# Shaping a minibinder against a Chloroflexota protein

Our target is a Chloroflexota protein containing a mycothiol-dependent maleylpyruvate isomerase metal-binding domain. The site spans helices and loops, mixing numerous arginines with aromatic side chains.

All structures and binding outcomes here are computational predictions and were not measured.

Here is the target sequence, possibly a single domain: MYHNREEVIERTIREFELLDHLVANLTKDDWERRLLRPETKDPWTVKDALAHITHWKADIARSARGQRRPPEERGLNENDGNNLIYLRWRDRSPQEVLTWHRQVQEDVLAALRASPEEWFSARDRRQEWPYDLDGHSAYHRTKDIARALKTNTQGVQPDATKQAS

Here is our 84-residue starting minibinder: MSKYEKIEEELASIEMPYDGPFDNLSDEEFEAFVKKLADLAEGGLTDEVREKIKEELKKVMPASLAGKVDSVLEDVVYIIRKYL

Modelled complex:
């Protein structure tokens, strides 16, 4: 795996531009569309998918600054962690989530730019997270958000287990 | 910023997507733990010191991460070595 500060930042900017373009002018009905993953117990909408993407970028900004997770986020398994974030944001408006999405992009870029180069140096990184934040965002952008916006009528086969969740 | 604060910041980045080796520690306990490890290493990172650090890690790491002790140890040792 090849990671360096400039490449991670470049990919993160490129992915944000695609994501922001996709969500910038959604209607109320668009935000409320359910994701096309019927096997999941979570009743996520397009808004919830954006909040999920945004949270994990914020989490990486925290990590890149050398800060510990908030106490309430510690020790959670994947399902409980994702559900905590879902519940935190489910009653927030689309505009609140969109504002947060844009603020977190600024925050994560600032954190990545301020991090020591060693944080990115990984000829043989043991894991790809957190360096694949763009891949995580692209996964949910394409498999969840874009699919839901095109149609709300068909289930989609569960995707491969590439995503961190 | 002191060497302890620098070590603390870098150790905080040792984590998995949802959990981490130090999740059971309060912020105060984590700060104290970092100082303990740095003090153990003050005279150098001999094999004996590395084993002491490994035993300290075992005491605090969540049971779910017990299989990660060696990789966490190598990360911890790498970070501490930078500030000796």
């Amino acid at each position: 795996m090849y990671h360096n500060r400039e490449e991670v930042i470049e990919r993160t900017i490129r992915e944000f531009e695609l994501l922001d373009h996709l969500v910038a002018n959604l209607t109320k009905d668009d935000w409320e569309r359910r994701l096309l993953r019927p096997e999941t117990k979570d009743p996520w909408t397009v808004k919830d998918a954006l909040a999920h993407i945004t949270h994990w970028k914020a989490d990486i900004a925290r990590s890149a600054r050398g800060q510990r997770r908030p106490p309430e986020e510690r020790g959670l398994n994947e399902n409980d962690g994702n559900n905590l974030i879902y519940l935190r944001w489910r009653d927030r408006s689309p505009q609140e989530v969109l504002t947060w999405h844009r603020q977190v992009q600024e925050d994560v870029l600032a954190a990545l730019r301020a991090s020591p180069e060693e944080w990115f140096s990984a000829r043989d990184r043991r894991q790809e997270w957190p360096y694949d934040l763009d891949g995580h965002s692209a996964y949910h952008r394409t498999k969840d958000i874009a699919r839901a916006l095109k149609t709300n009528t068909q289930g989609v086969q569960p995707d491969a287990t590439k995503q961190a969740s | 910023m002191s060497k302890y604060e620098k070590i603390e910041e870098e150790l905080a980045s040792i984590e998995m997507p949802y959990d981490g080796p130090f999740d059971n520690l309060s912020d105060e306990e984590f700060e104290a733990f970092v100082k303990k490890l740095a003090d153990l290493a003050e005279g150098g990172l001999t094999d004996e010191v590395r084993e002491k650090i490994k035993e300290e890690l075992k005491k605090v790491m969540p049971a779910s991460l017990a299989g990660k002790v060696d990789s966490v140890l190598e990360d911890v040792v790498y970070i501490i070595r930078k500030y000796l």

Substitutions always name binder positions, and the partners they touch belong to the target. Each round is compared with the running best.

## Round 1: D19M

We begin in a binder loop with D19M, where Asp19 only grazes target Arg69 and Leu76. The calculation favors it, so Met19 enters the running best. It rests against target Gly75 and Leu76, while binder Tyr18 gains a backbone hydrogen bond to Arg69. A flexible, nonpolar chain probably suits this patch better than a short acid.

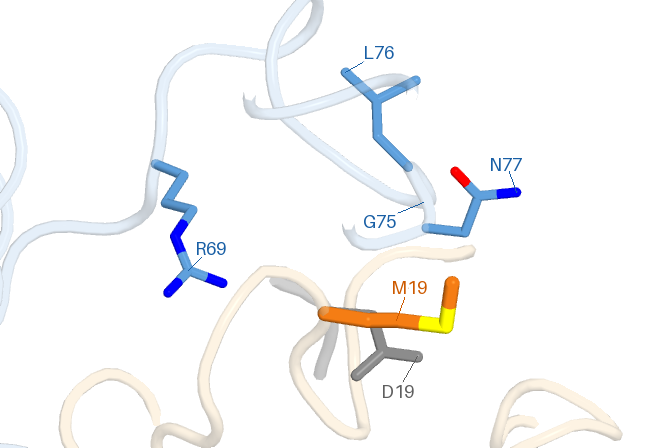
D19M, old side chain gray and new orange, with target Arg69, Gly75 and Leu76 in blue. In every panel, a dashed line is a polar contact in that particular model; only those that persist from model to model count as bonds in the text.

## Round 2: E9K/I14L/M19D/T46S

Next comes E9K/I14L/M19D/T46S. Binder Glu9 brushes target Gly66, Met19 covers Gly75 and Leu76, and Ile14 and Thr46 lack steady partners. This set is disfavored. Lys9 makes only glancing contact, and Leu14 and Ser46 nothing lasting. Losing methionine's packing is the likely cost, given the previous round.

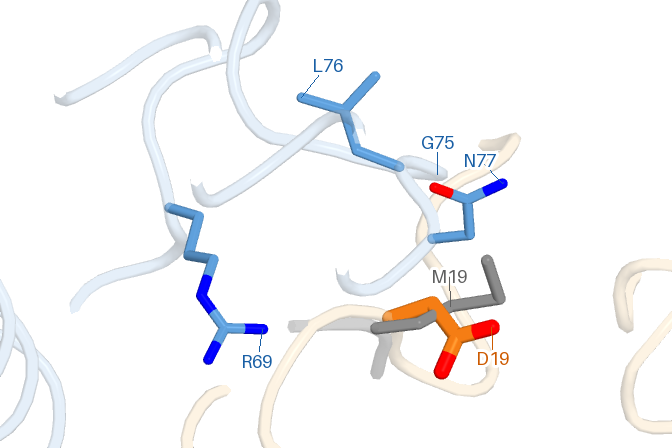
M19D beside target Arg69, Gly75 and Leu76.

## Round 3: Y18T

Y18T replaces a loop tyrosine that lies against target Trp56, Glu78 and Asn82, hydrogen-bonding to Asn82 and, through its backbone, Arg69. The calculation disfavors the substitution. Threonine still meets Trp56 and Glu78 but loses both bonds, and is probably too short to reach Asn82.

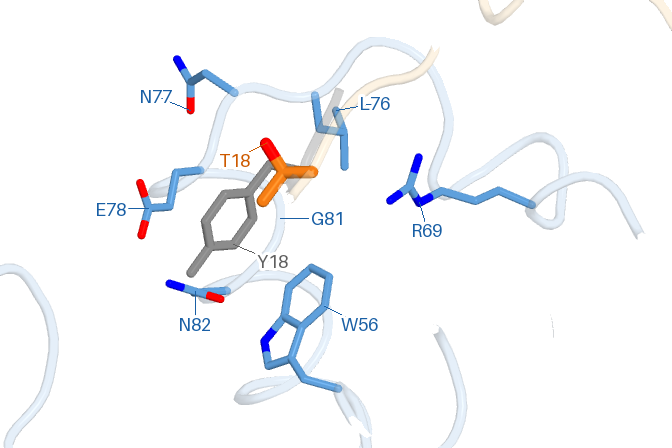
Y18T among target Trp56, Arg69, Glu78 and Asn82.

## Round 4: E9K/I14L/M16A/P21A

Now consider E9K/I14L/M16A/P21A. In the binder's first helix, Glu9 skims target Gly66 and the Met16 backbone hydrogen-bonds to Arg69; Ile14 and the loop's Pro21 have no steady partners. The combination is favored and becomes the running best.

The binder shifts. Ala16 nestles against target Trp119 and Pro130, its backbone bonding to Ser63, while Lys9, Leu14 and Ala21 make little or no contact. Binder Glu15 gains a salt bridge to target Arg68, Tyr18 leaves Trp56, and Met19 now lies against Trp56 and Trp129. The smaller residue at 16 may permit this seating, though no substitution is isolated.

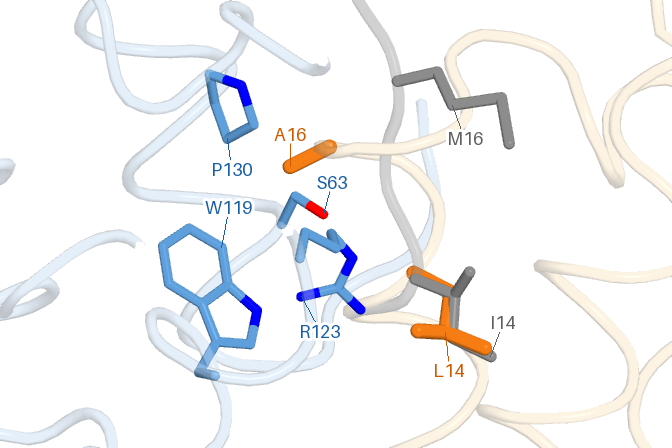
M16A and I14L near target Ser63, Trp119, Arg123 and Pro130, with the old binder laid onto the new pose.

## Round 5: K9H

K9H changes a first-helix lysine that lightly touches target Arg65 and Gly66. It is strongly disfavored. Yet histidine hydrogen-bonds to the Arg65 backbone and sits against Gly66, so the contacts do not explain the result.

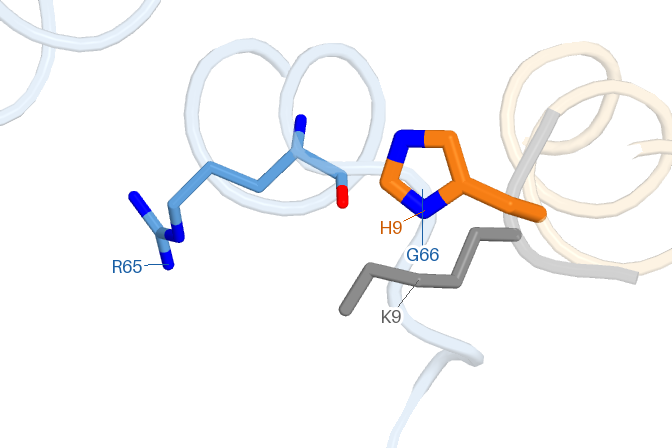
K9H beside target Arg65 and Gly66.

## Round 6: P17Y/M19W/F30W/K68T

Before P17Y/M19W/F30W/K68T, binder Pro17 contacts target Arg123, Gln127 and Pro130, Met19 meets Trp56 and Trp129, Phe30 leans on Arg68, and binder Lys68 grazes Gln127. The calculation disfavors this group. Tyr17 hydrogen-bonds to target Tyr131 and the Trp119 backbone, Trp19 trades Trp129 for Arg69, and Trp30 stays on Arg68. Binder Glu15 moves a salt bridge from Arg68 to Arg69, suggesting that the added bulk disturbs neighboring interactions.

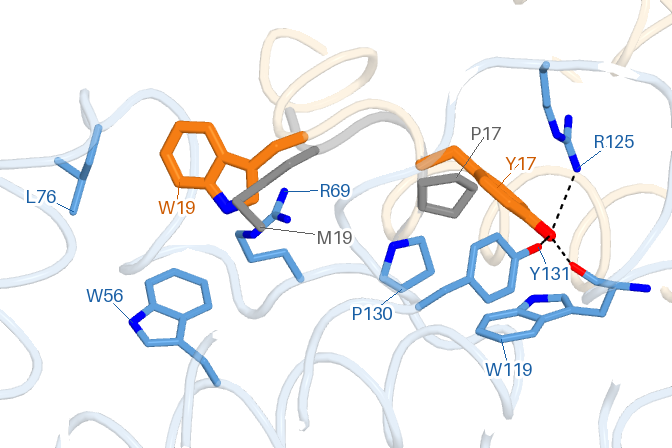
P17Y and M19W with target Trp56, Arg69, Trp119 and Tyr131.

## Round 7: A12Y/M19E/G20Y/L25W

Take A12Y/M19E/G20Y/L25W. Binder Ala12 sits against target Gly66, Met19 meets the tryptophans, Gly20 brushes Arg69, and the Leu25 backbone bonds to Arg68. The variant is heavily disfavored, and it cannot be placed reliably. Rings replacing tiny residues, or charge replacing methionine, might spoil the fit.

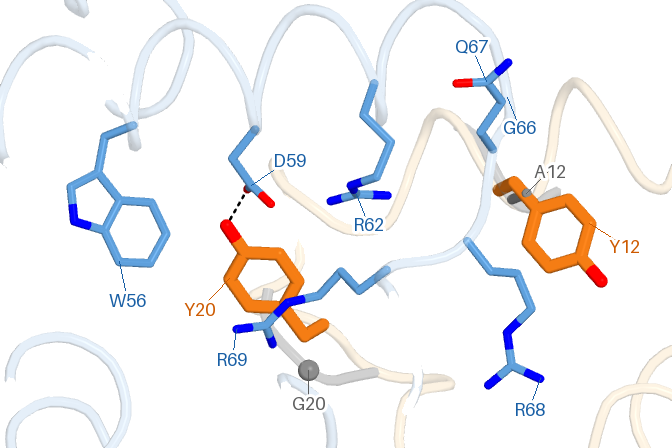
A12Y and G20Y with target Trp56, Gly66 and Arg69.

## Round 8: F22I/D23Y/D75A/Y78L

F22I/D23Y/D75A/Y78L spans the binder's loop and fourth helix. The Phe22 backbone bonds to target Arg68, Asp23 and Asp75 pair with Arg69 and Arg123 respectively, and Tyr78 rests on Glu118. The calculation disfavors it by a wide margin. The pose moves, and of the new residues only Tyr23 holds a steady contact, a backbone bond to Arg68. Losing the acids' salt bridges plausibly contributes.

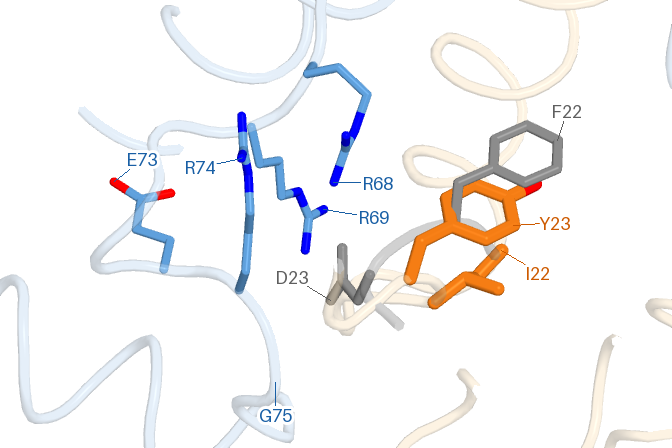
D23Y and F22I near target Arg68, Arg69 and Arg74.

## Round 9: K9T/L14W/P17W/F22E

In K9T/L14W/P17W/F22E, binder Lys9 and Leu14 start with faint contacts, Pro17 fits against target Arg123 and Pro130, and the Phe22 backbone bonds to Arg68. This set is sharply disfavored. In a shifted pose, Trp14 reaches target Ala122 and Arg125, but Trp17 has no stable partner. Glu22 gains a salt bridge to Arg68 while binder Glu15 loses its own. The gains apparently cannot repay the losses.

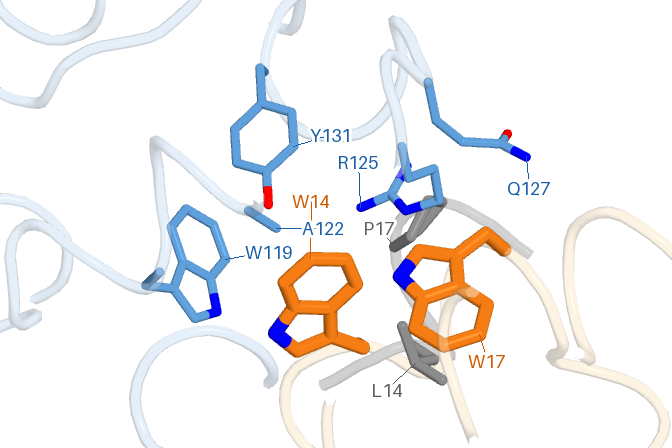
P17W and L14W near target Trp119, Ala122 and Arg125, with the old binder laid onto the new pose.

## Round 10: K9R/E15Q/D23A/D27P

K9R/E15Q/D23A/D27P alters the binder's peripheral Lys9 and three acids: Glu15 pairs with target Arg62 and Arg68, Asp23 with Arg69, and Asp27 with Arg68 and Arg74. The calculation strongly disfavors the change and yields no trustworthy placement. Lost charge complementarity is a likely cause, and proline might also disturb the second helix.

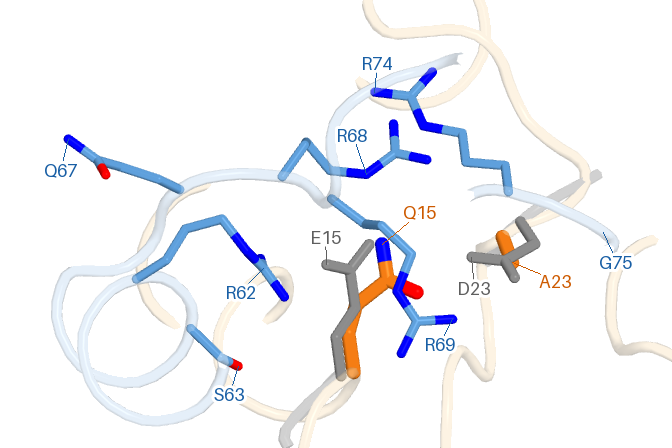
E15Q and D23A near target Arg62, Arg68, Arg69 and Arg74, with the variant laid onto the earlier pose.

## Round 11: F30L

F30L replaces the second-helix phenylalanine lying against target Arg68. It proves heavily disfavored. Leucine still touches Arg68, but binder Met19 loses target Trp56. A flat aromatic ring may suit arginine's charged, planar end in a way that a branched chain cannot.

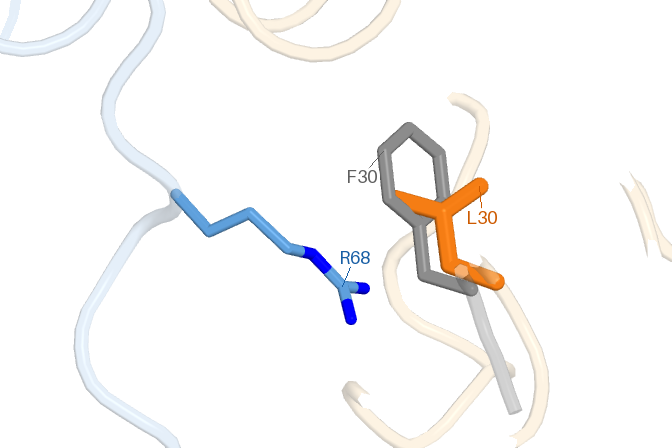
F30L beside target Arg68.

## Round 12: A12K/S13M/P17A/M19L

We turn to A12K/S13M/P17A/M19L. Binder Ala12 touches target Gly66, the Ser13 backbone bonds to Ser63, Pro17 meets Arg123 and Pro130, and Met19 spans Trp56 and Trp129. The calculation disfavors this greatly. Lys12 reaches target Arg68 and Met13 finds Ala64 and Trp119, but Ala17 scarcely engages and Leu19 keeps only Trp129. Binder Glu15 also loses its Arg62 salt bridge, and together these losses probably outweigh the additions.

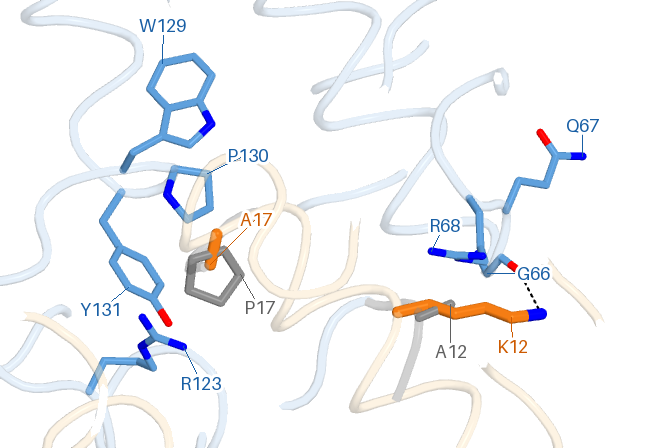
P17A and A12K with target Gly66, Arg68, Arg123 and Pro130.

## Round 13: E15T/P17A/F33L/Y78E

With E15T/P17A/F33L/Y78E, we change binder Glu15, paired with target Arg62 and Arg68; Pro17, against Arg123 and Pro130; Phe33, without a steady partner; and Tyr78, against Glu118. The result is strongly disfavored. Thr15 forms no salt bridges, Ala17 keeps only a backbone bond to target Gln127, and binder Glu78 touches Arg123. Lost charge pairing and proline packing may both matter.

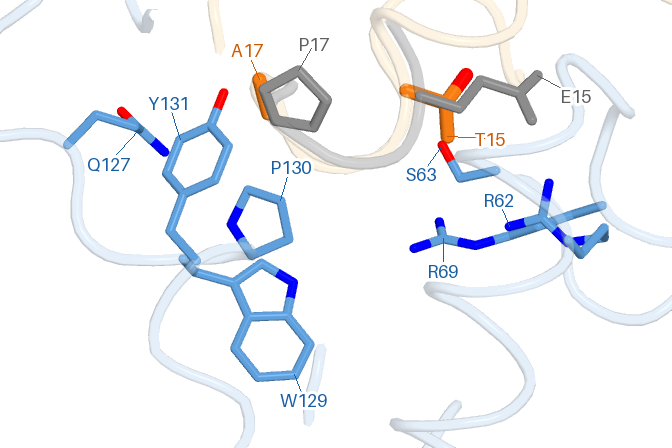
E15T and P17A near target Arg62, Ser63, Gln127 and Pro130.

## Round 14: D23G/S26V/F30Y/Y78R

Before D23G/S26V/F30Y/Y78R, binder Asp23 engages target Arg69, Arg74 and Gly75, the Ser26 backbone and Phe30 meet Arg68, and Tyr78 touches Glu118. The calculation disfavors this variant. Gly23 and Val26 make only passing contact, while Tyr30 stays on Arg68. Binder Arg78 pairs with Glu118 but approaches target Arg123, so repulsion may compound the loosened loop.

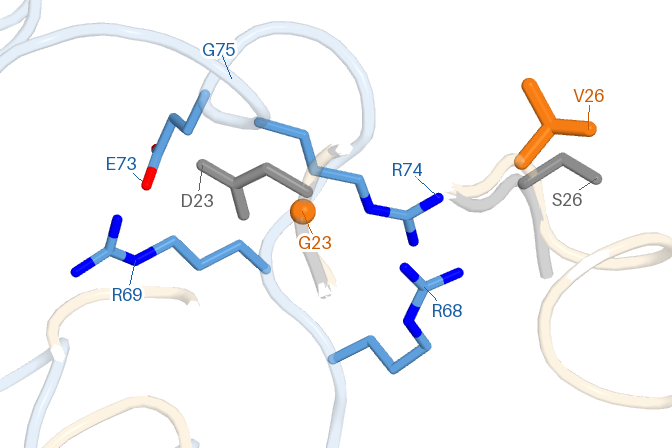
D23G and S26V beside target Arg68, Arg69, Arg74 and Gly75.

## Round 15: A12S/Y18Q/M19Y/F30Q

Consider A12S/Y18Q/M19Y/F30Q. Binder Ala12 meets target Gly66, Tyr18 skims Arg123 and Gln127, Met19 contacts the tryptophans, and Phe30 rests on Arg68. This set is disfavored by a large margin, with no dependable pose to inspect. Removing the ring at 30 may contribute, as F30L suggests.

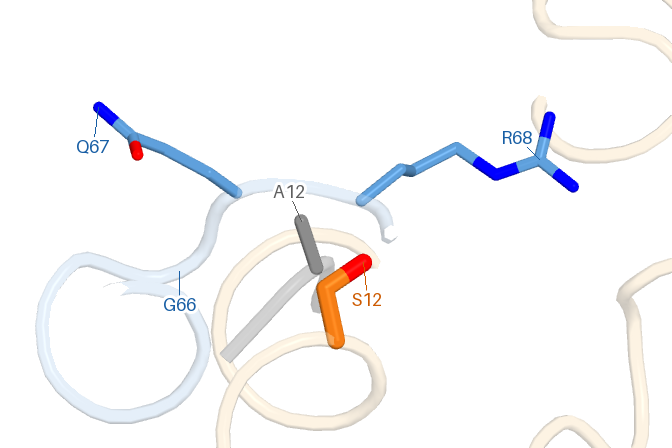
A12S with target Gly66, Gln67 and Arg68.

## What this target wants

The overall best comes from round 4 and carries E9K/I14L/M16A/D19M/P21A. The calculation strongly favors it over the start, and its interface is confidently predicted.

Here is its sequence: MSKYEKIEKELASLEAPYMGAFDNLSDEEFEAFVKKLADLAEGGLTDEVREKIKEELKKVMPASLAGKVDSVLEDVVYIIRKYL

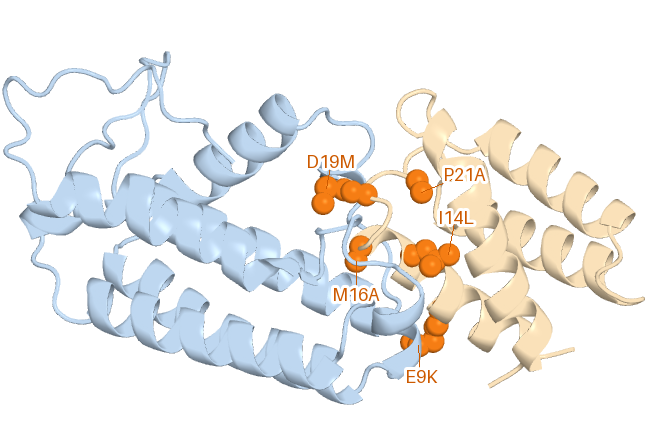
The final complex, target pale blue and binder pale orange, with side chains that differ from the start as orange spheres.

The predictions favor acids at binder positions 15, 23, 27 and 75, facing target Arg62, Arg68, Arg69, Arg74 and Arg123. Target Arg68 is a hub, also receiving the ring of binder Phe30 and backbone hydrogen bonds from positions 22, 25 and 26.

For close packing, the favored binder has small alanines at 12 and 16, proline at 17, flexible methionine at 19 against target Trp56 and Trp129, and tyrosine at 78 against Glu118. Most of these preferences come from grouped substitutions and remain tentative.

The predictions argue against stripping the acids, crowding the first helix and loop with large rings, or placing leucine at 30 or histidine at 9. A new contact alone does not guarantee better predicted binding, so we should always ask what it displaces.